Shaping a helical minibinder to a SleB hydrolase domain

How can a small protein cover exposed aromatic rings while also satisfying the polar groups between them? That is the problem posed by this site on a cell wall hydrolase SleB domain-containing protein from Alphaproteobacteria, where tryptophans lie among charged side chains and loop backbone. All structures and binding effects here are model predictions, and none should be taken as an experimental finding.

Target sequence: MNEAQLVLARTAYGEARGEGYAGMQAVANVVMRRATLGGWWGDSVISVCMKKAQFTAWNQNDPNAALIRTKEPNKGDALFDLAYEIAGLAIAGDLPDVTGGATHYYNPRIVTPTWISAFNETAVVGQHRFGVA

Starting binder, 86 residues: MSRREKERKVEEYQEEFLEVFEDFLEYAVKEGVSSEKLEEAVKYFREFLAEFSREALERPEVTEEFALESFRLFMFFLESKILLNQ

Predicted starting complex, target first:
Amino acid sequence: MNEAQLVLARTAYGEARGEGYAGMQAVANVVMRRATLGGWWGDSVISVCMKKAQFTAWNQNDPNAALIRTKEPNKGDALFDLAYEIAGLAIAGDLPDVTGGATHYYNPRIVTPTWISAFNETAVVGQHRFGVA
Amino acid sequence: MSRREKERKVEEYQEEFLEVFEDFLEYAVKEGVSSEKLEEAVKYFREFLAEFSREALERPEVTEEFALESFRLFMFFLESKILLNQ
């Protein structure tokens, strides 16, 4: 129905469905912030979400991403239905920001912190640290 | 995962990373970043690619989570080093 809402829902679901509402909310917050700022990440919800190598749902190197790209609301996946609602609130400007204005996040349990200098952490949601440059 | 399979995945991810890095450079040029800083960005990206390949090959498999988390953190570093002249 709303292409931007569906794209954002798939993005948040792919990134954070295991971290529930708050995790998917935080991912949606980052996407909306990037879209508003219009930096190298993209300048719209769709272009930010679909930027290569940024979000799991759009990674062409992962067959699990292809499954996420088939998700639709009201098809028996309650967690995706929640992601769709979150995405709708975000696009409407009604989703509270739980990230402290973050434009980036990372999981310190997964990556070696070689490149982490000057990360200004603004929030922790689930296993991810959110921040700004 | 075999070494050959890991190498194939590394190459596939590095192709995507390069596309994104080129977008970053185009943006940085439009923002007026000096040629000296752009050369630094290229040097950092080469270092990242080498480190990513080395680390990926030492792991049991090259997961999407590792690849994307690594690249996102690198791009954060790059933004900090190259674009913070504002």
């Amino acid at each position: 129905m709303n292409e931007a809402q569906l794209v954002l829902a798939r993005t948040a679901y792919g990134e954070a469905r295991g971290e529930g509402y708050a995790g998917m909310q935080a991912v949606a917050n980052v996407v909306m912030r990037r879209a508003t700022l219009g930096g190298w990440w993209g300048d719209s919800v769709i272009s930010v979400c679909m930027k290569k190598a940024q979000f799991t749902a759009w990674n062409q190197n992962d067959p699990n991403a292809a499954l996420i790209r088939t998700k639709e609301p009201n098809k028996g996946d309650a967690l995706f239905d929640l992601a769709y609602e979150i995405a709708g609130l975000a696009i409407a400007g009604d989703l509270p920001d739980v990230t402290g204005g973050a434009t980036h996040y990372y999981n310190p349990r997964i990556v070696t912190p070689t490149w982490i200098s000057a990360f200004n952490e603004t929030a922790v949601v689930g296993q991810h640290r959110f921040g700004v440059a | 995962m075999s070494r050959r399979e890991k190498e194939r995945k590394v190459e596939e991810y590095q192709e995507e990373f390069l596309e994104v890095f080129e977008d970053f450079l185009e943006y940085a040029v439009k923002e007026g970043v000096s040629s000296e800083k752009l050369e630094e960005a290229v040097k950092y990206f080469r270092e990242f690619l080498a480190e990513f390949s080395r680390e990926a090959l030492e792991r049991p498999e090259v997961t999407e989570e590792f690849a994307l988390e690594s690249f996102r953190l690198f791009m954060f570093f790059l933004e900090s080093k190259i674009l913070l002249n504002q």

The binder's first helix runs past the target's Trp40, Lys51 and Lys52, its second meets Trp115, and its third crosses the site between them. Mutations always refer to the binder. Each design is made from, and compared with, the best so far, called the incumbent.

What does E64D do? The calculation shows no clear preference, so the starting design stays. The shorter acid in helix 3 keeps the hydrogen bond to the target's Asn59 and adds one to Thr56, but still lies near the like-charged Asp62.

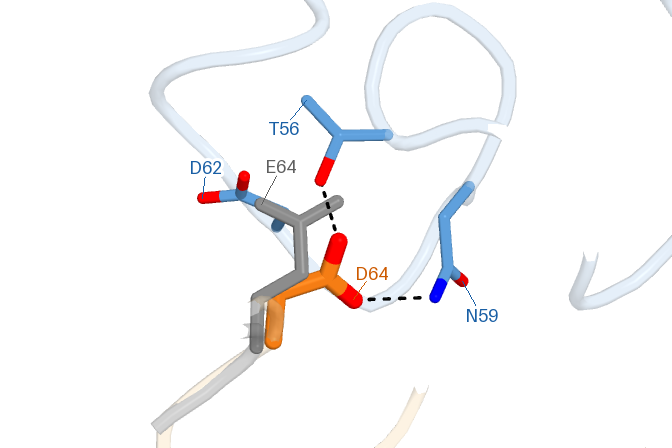
E64D beside the target's Thr56, Asn59 and Asp62, with the old side chain gray, the new one orange and target residues blue. Only one of the repeated predictions is pictured each time, with dashes for its possible hydrogen bonds; a bond that most other predictions lack is treated as absent in the text.

How does L83I fare? It is neither favored nor disfavored, and is not kept. Leucine, late in helix 3, only grazes the target's Trp40, and isoleucine makes no lasting contact, so little seems to be at stake.

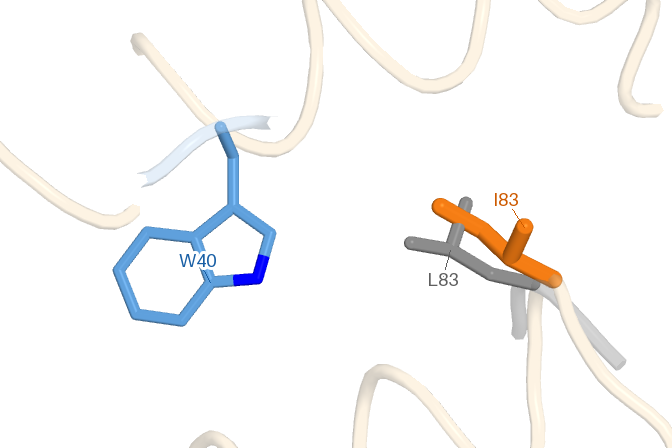
L83I with the target's Trp40.

What follows from E79Y? It is strongly favored by the calculation and becomes the incumbent. Glutamate in helix 3 lies against the target's Trp40 and Trp41, hydrogen bonding to them and to His104. Tyrosine gives up those bonds but keeps the packing, while the binder's Asp23 gains a bond to Trp40. An aromatic ring probably suits these tryptophans better than a charge that is costly to strip of water.

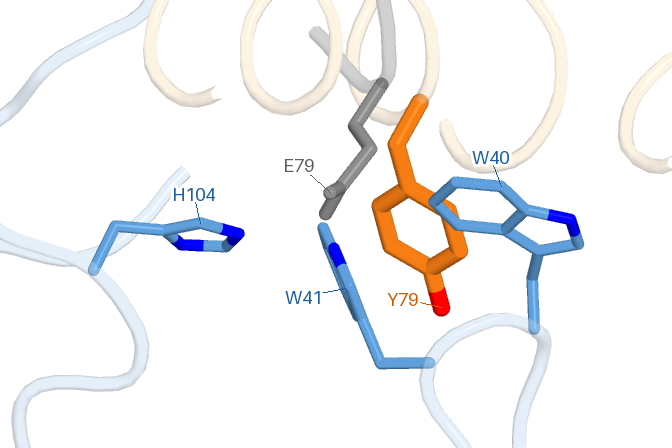
E79Y with the target's Trp40, Trp41 and His104.

What about E64D+L73N+S80P? The calculation disfavors it, and the incumbent stands. Asp64 keeps the glutamate's contacts. Asn73 leaves the target's Trp115 and Ile116 and hydrogen bonds to His104. Pro80 rests on the target's Ala133, but proline lacks the backbone hydrogen that a helix needs. Distortion of helix 3 is a plausible cause, though untested alone.

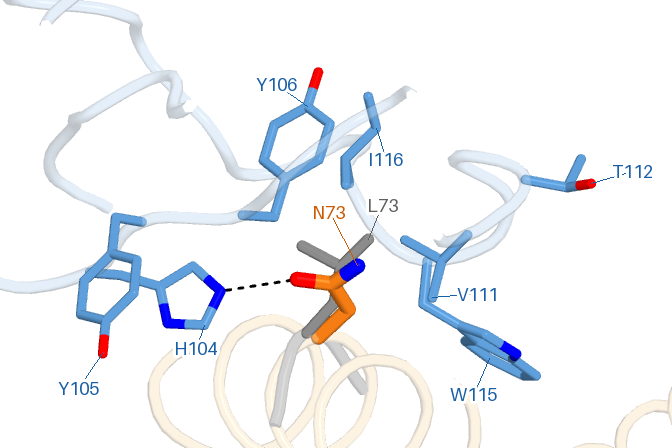
L73N among the target's His104, Tyr106, Trp115 and Ile116.

How does E64D+R72N+F77W compare? This design is favored and takes over as incumbent. Arg72 forms a salt bridge with the target's Glu15; the shorter asparagine gives that up and hydrogen bonds to the backbone of Ala53 and to both backbone and side chain of Gln54. Trp77 keeps phenylalanine's packing on the target's Trp115, and its ring nitrogen allows a bond to Ser117. Asp64 changes little, so the gain probably comes from position 72, position 77 or both.

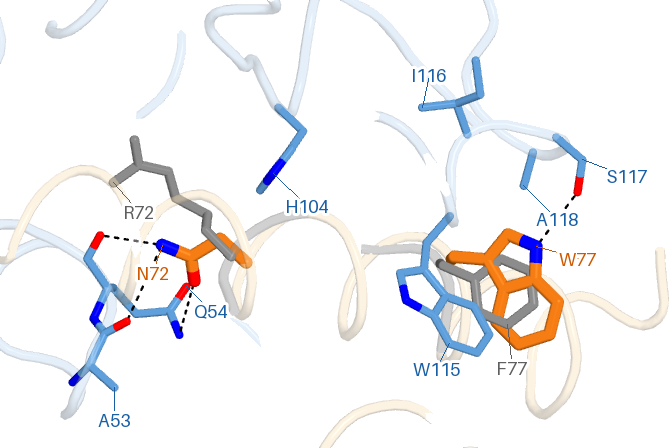
R72N+F77W with the target's Ala53, Gln54, Trp115 and Ser117.

Does E65D matter? The calculation is indifferent, and the incumbent remains. Either acid rests against the target's Ile110, suggesting that this contact does not need the longer side chain.

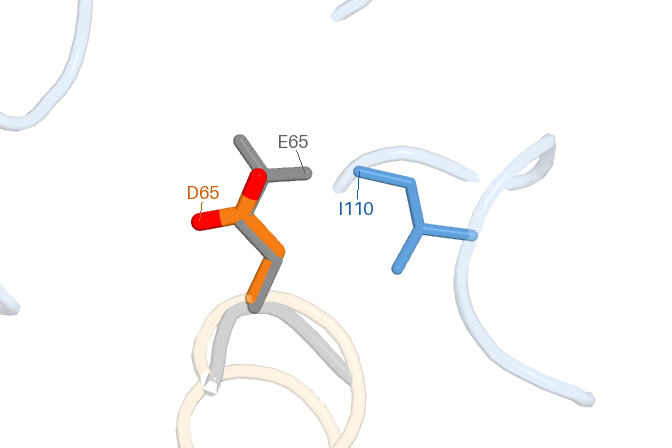
E65D beside the target's Ile110.

What comes of E16L+E55R+E65D? The result is level with the incumbent, which stays. Leu16 in helix 1 adds the target's Ala53 to its contact with Lys52, and Asp65 stays on Ile110. Arg55 in helix 2 bonds to the target's Thr112 as glutamate does, which fits a neutral hydroxyl partner that accepts either charge.

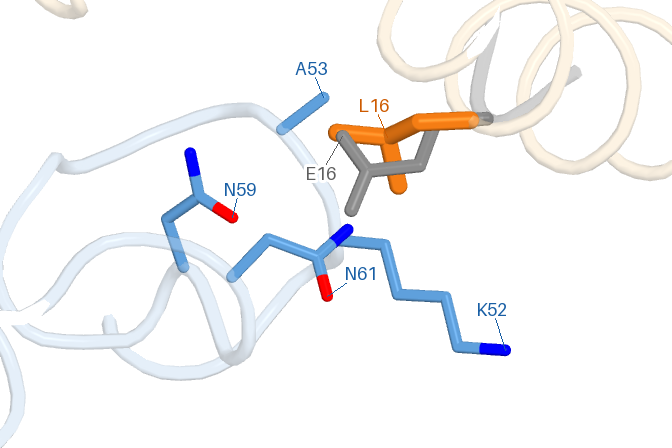
E16L near the target's Lys52, Ala53, Asn59 and Asn61.

And E19V+F24H+S70D? It is disfavored by the calculation and set aside. Valine cannot keep Glu19's salt bridge with the target's Lys52, and the binder's Asp23 loses its links to Lys51 and Trp40. His24 still meets the target's Trp40, but with a more polar ring, while Asp70 brings charge to the fringe of Val111 and Trp115. Any of these could contribute.

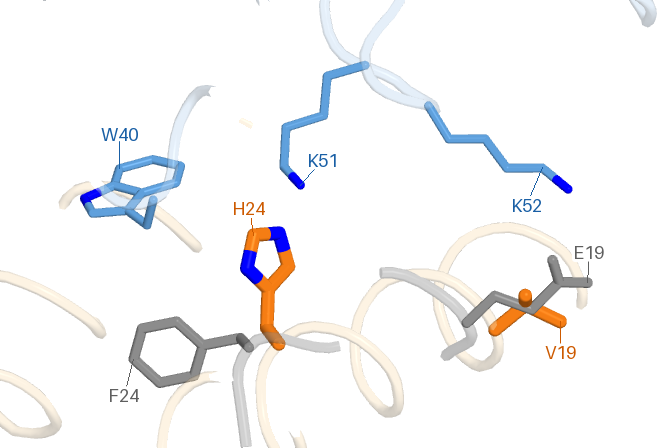
F24H+E19V with the target's Trp40, Lys51 and Lys52.

What happens with D64P+E65D+E69Q+L73N? The calculation favors it, making it the new incumbent. Pro64, near the start of helix 3 where proline is easily accommodated, gives up the bond to the target's Asn59 but removes a negative charge beside Asp62. Gln69 likewise removes one near the target's Glu15, keeping the bond to the Asn107 backbone while losing that to His128. Asp65 stays on the target's Ile110, and Asn73 trades Ile116 for a bond to His104. The binder's Glu16 also gains bonds to the target's Ala53 and Asn59. Relief of repulsion is a reasonable inference, although the credit cannot be divided.

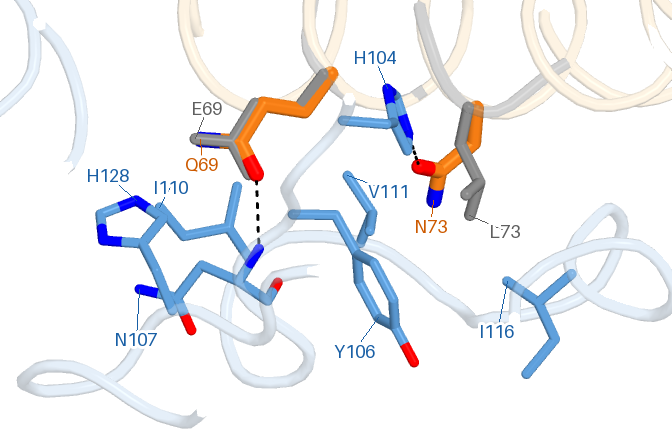
L73N+E69Q with the target's His104, Tyr106, Asn107, Ile116 and His128.

Where does E12L+E51D+S70V+L84Y land? It is disfavored, so the incumbent holds. Positions 12, 70 and 84 have little contact before or after. The clearest change is in helix 2, where Asp51 falls short of the hydrogen bond and packing that glutamate makes with the target's Trp115, and the binder's Glu55 loses its bond to Thr112. Those losses may contribute.

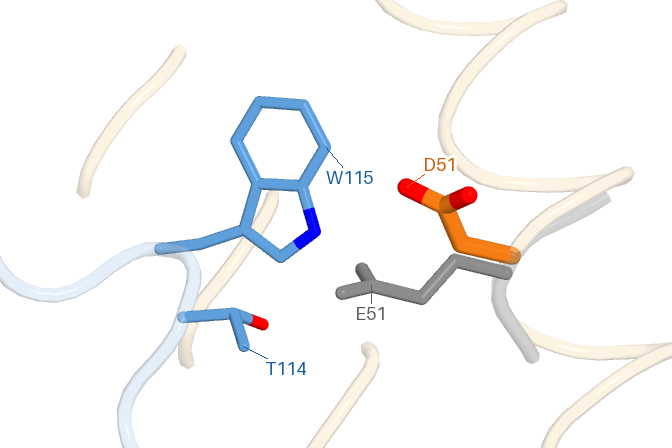
E51D beside the target's Thr114 and Trp115.

What is the effect of Y13T+E51K+M75I? The calculation rates it about even, and nothing is carried forward. Thr13 leaves the target's Asn61, Lys51 of the binder scarcely reaches Trp115, and Ile75 takes over methionine's packing on Trp40. The binder's Glu16 also loses bonds. These contacts appear dispensable here, which cautions against blaming position 51 alone for the previous result.

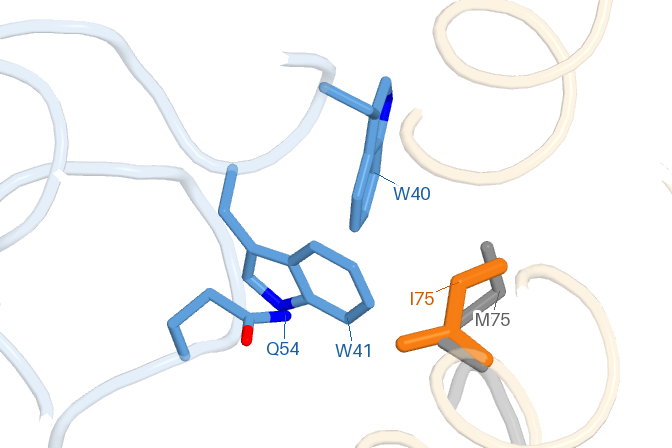
M75I with the target's Trp40, Trp41 and Gln54.

How is E16D+F66N+L68F+F71I received? It is strongly disfavored and dropped. Asp16 gains a salt bridge with the target's Lys52 but loses Ala53 and Asn59. Phe68 and Ile71 touch the same target residues as their predecessors, and position 66 remains marginal. Contacts explain little of so large a fall; replacing two phenylalanines may disturb the binder's own packing.

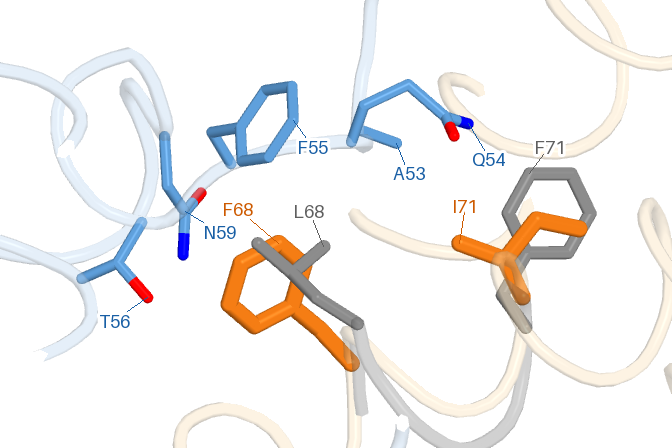
L68F+F71I with the target's Ala53, Thr56 and Asn59.

What does P64D+D65E+N73F bring? The calculation disfavors it, leaving the incumbent in place. Phe73 spreads over the target's Tyr106, Trp115, Ile116 and Phe119 but forfeits the His104 bond. Asp64 regains hydrogen bonds along with its unfavorable closeness to the target's Asp62, and Glu65 stays on Ile110. The extra packing apparently does not offset the other changes.

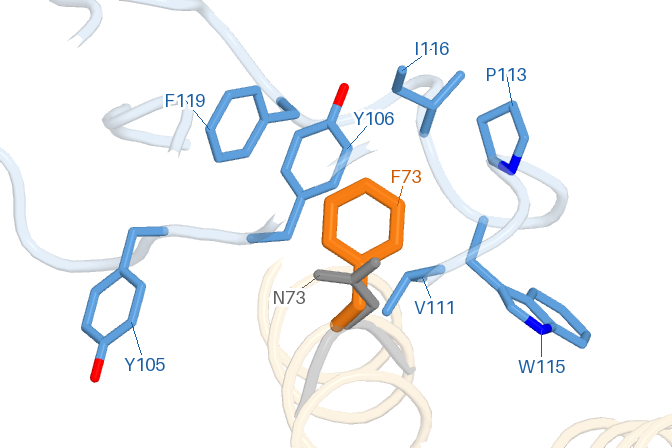
N73F among the target's Tyr106, Trp115, Ile116 and Phe119.

What does L68V change? This mutation is disfavored and is not adopted. Leucine in helix 3 spans the target's Ala53, Thr56 and Asn59, whereas valine reaches only Ala53 and Gln54. The binder's Glu16 also loses its hydrogen bonds to that loop. Valine, shorter and less suited to a helix, probably fits this stretch less well.

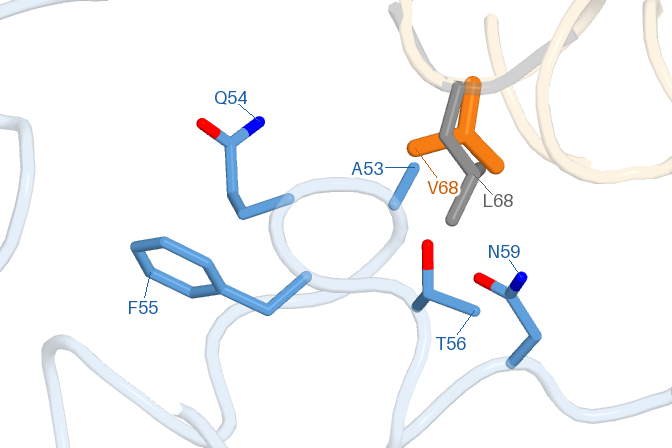
L68V with the target's Ala53, Gln54, Thr56 and Asn59.

How about F71Y+M75H+Y79T? The calculation disfavors this set, and the incumbent stays. Tyr71 loses phenylalanine's contact with the target's Ala53, His75 puts a more polar group against Trp40, and Thr79 no longer reaches Trp40 or Trp41. Given the earlier gain from tyrosine at 79, its removal is a likely contributor.

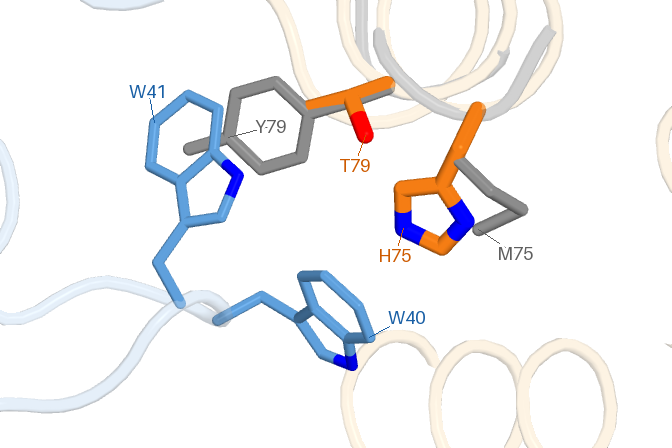
M75H+Y79T beside the target's Trp40 and Trp41.

What results from E12H+F24E+D65N+S70D? It is strongly disfavored and discarded. The model cannot place this binder with confidence, so its new contacts are unknown. In the incumbent, Phe24 lies on the target's Trp40 and Asp65 on Ile110, while positions 12 and 70 are peripheral. Swapping an aromatic ring for a charge at 24 is a suspect, but only that.

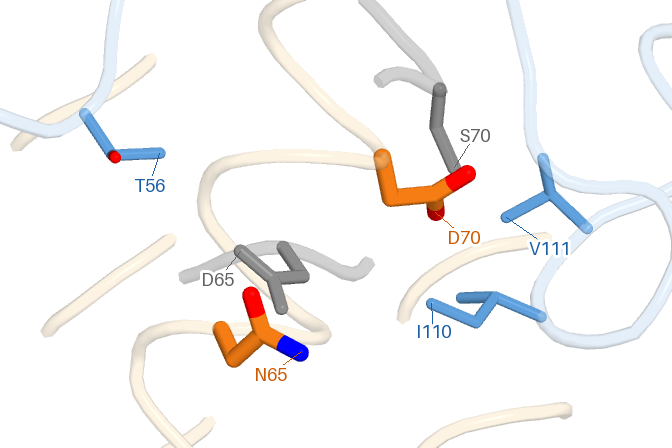
D65N+S70D in an uncertain pose near the target's Thr56, Ile110 and Val111.

How does V20F+E51Y+L68S+F76Q do? Strongly disfavored by the calculation, it is also set aside. Phe20 extends to the target's Lys51 and Ala53, and Tyr51 stays on Trp115, but Ser68 withdraws from the loop that leucine covers. Gln76 bonds to the target's His104 and Tyr105 while abandoning phenylalanine's packing on Trp41, Phe119, Val132 and Ala133. The new bonds probably cannot repay the nonpolar contact lost at 68 and 76.

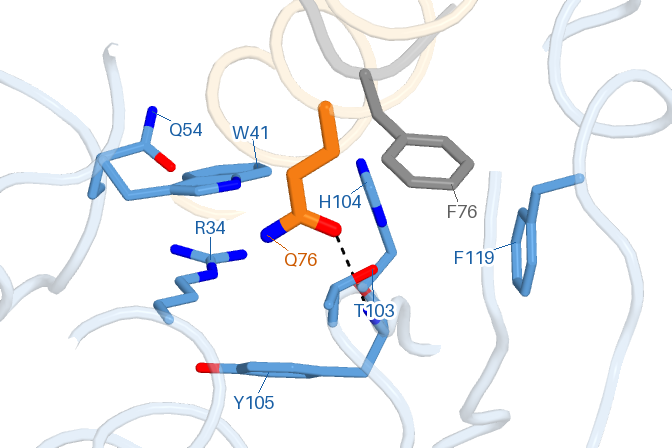
F76Q with the target's Trp41, His104, Tyr105 and Phe119.

What does the calculation make of Q69K? It strongly disfavors the mutation, and glutamine stays. Lysine forms a salt bridge with the target's Glu15 but loses the hydrogen bond to the Asn107 backbone, which both glutamate and glutamine make. Contacts from the binder's Glu16 and Glu19 also slip. The backbone bond may matter more than the ion pair, whose charges must shed water to meet.

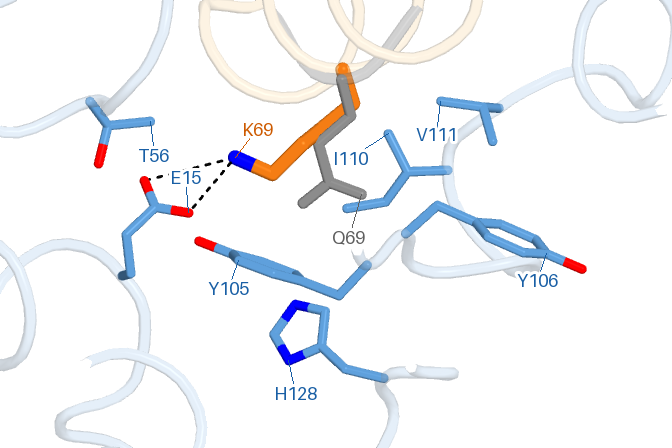
Q69K with the target's Glu15, Tyr106, Ile110 and His128.

And what of Y13N+E19D+P64H+N72M? This design is strongly disfavored, and the incumbent is retained. Asn13 leaves the target's Asn61, Asp19 keeps its salt bridge to Lys52, and His64 adds bonds to Asn59 and Asn61. Met72 lies against the target's Trp40 and Gln54 but cannot supply asparagine's hydrogen bonds to Gln54. Leaving that polar group unpartnered may be costly, though the mutation is not isolated.

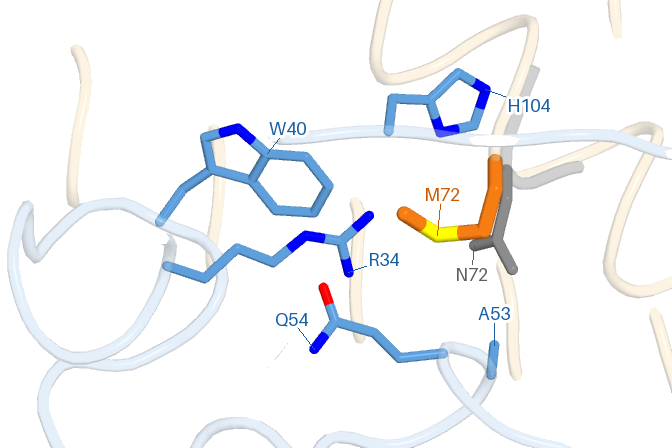
N72M with the target's Trp40, Ala53, Gln54 and His104.

The best design overall therefore carries E64P+E65D+E69Q+R72N+L73N+F77W+E79Y relative to the start. The calculation strongly favors it over the starting binder and predicts its interface with confidence.

Final binder: MSRREKERKVEEYQEEFLEVFEDFLEYAVKEGVSSEKLEEAVKYFREFLAEFSREALERPEVTPDFALQSFNNFMFWLYSKILLNQ

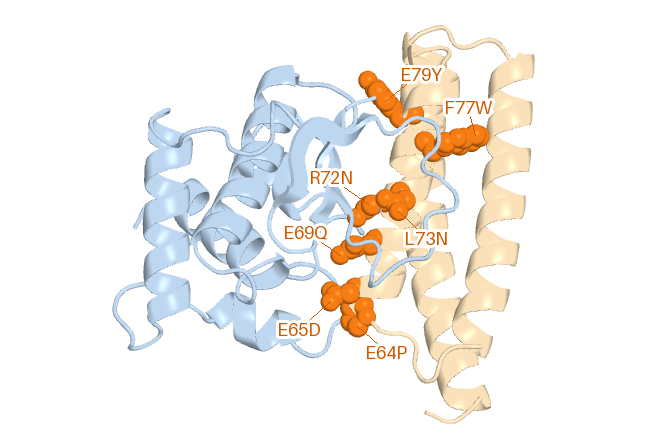
The final complex, with the target pale blue, the binder pale orange and side chains that differ from the start as orange spheres.

What does this target want? The predictions favor aromatic and nonpolar cover for its tryptophans. The binder's Tyr79, against the target's Trp40 and Trp41, has the clearest support, with Val20, Phe24, Tyr27 and Met75 also covering Trp40. The binder's Phe76 lies among the target's Trp41, Phe119 and Val132, and its Phe48, Phe74 and Trp77 meet Trp115. At binder position 68, leucine is preferred to valine.

Between these patches, the predictions favor neutral amides in helix 3: Gln69 for the target's Asn107 backbone, Asn72 for Ala53 and Gln54, and Asn73 for His104. The favored design also has uncharged Pro64 beside the target's Asp62, and keeps the binder's Glu19 and Asp23 paired with the target's Lys52 and Lys51. Most of these choices are supported only in combination.

The predictions argue against lysine at binder position 69 and, less directly, against small or polar replacements at 24, 68, 76 and 79, loss of hydrogen bonding at 72, and proline at 80. Positions 65 and 83 tolerate the conservative swaps tried. Throughout, the favored side chains are those that suit their neighbors, and an added salt bridge or wider packing does not by itself improve predicted binding.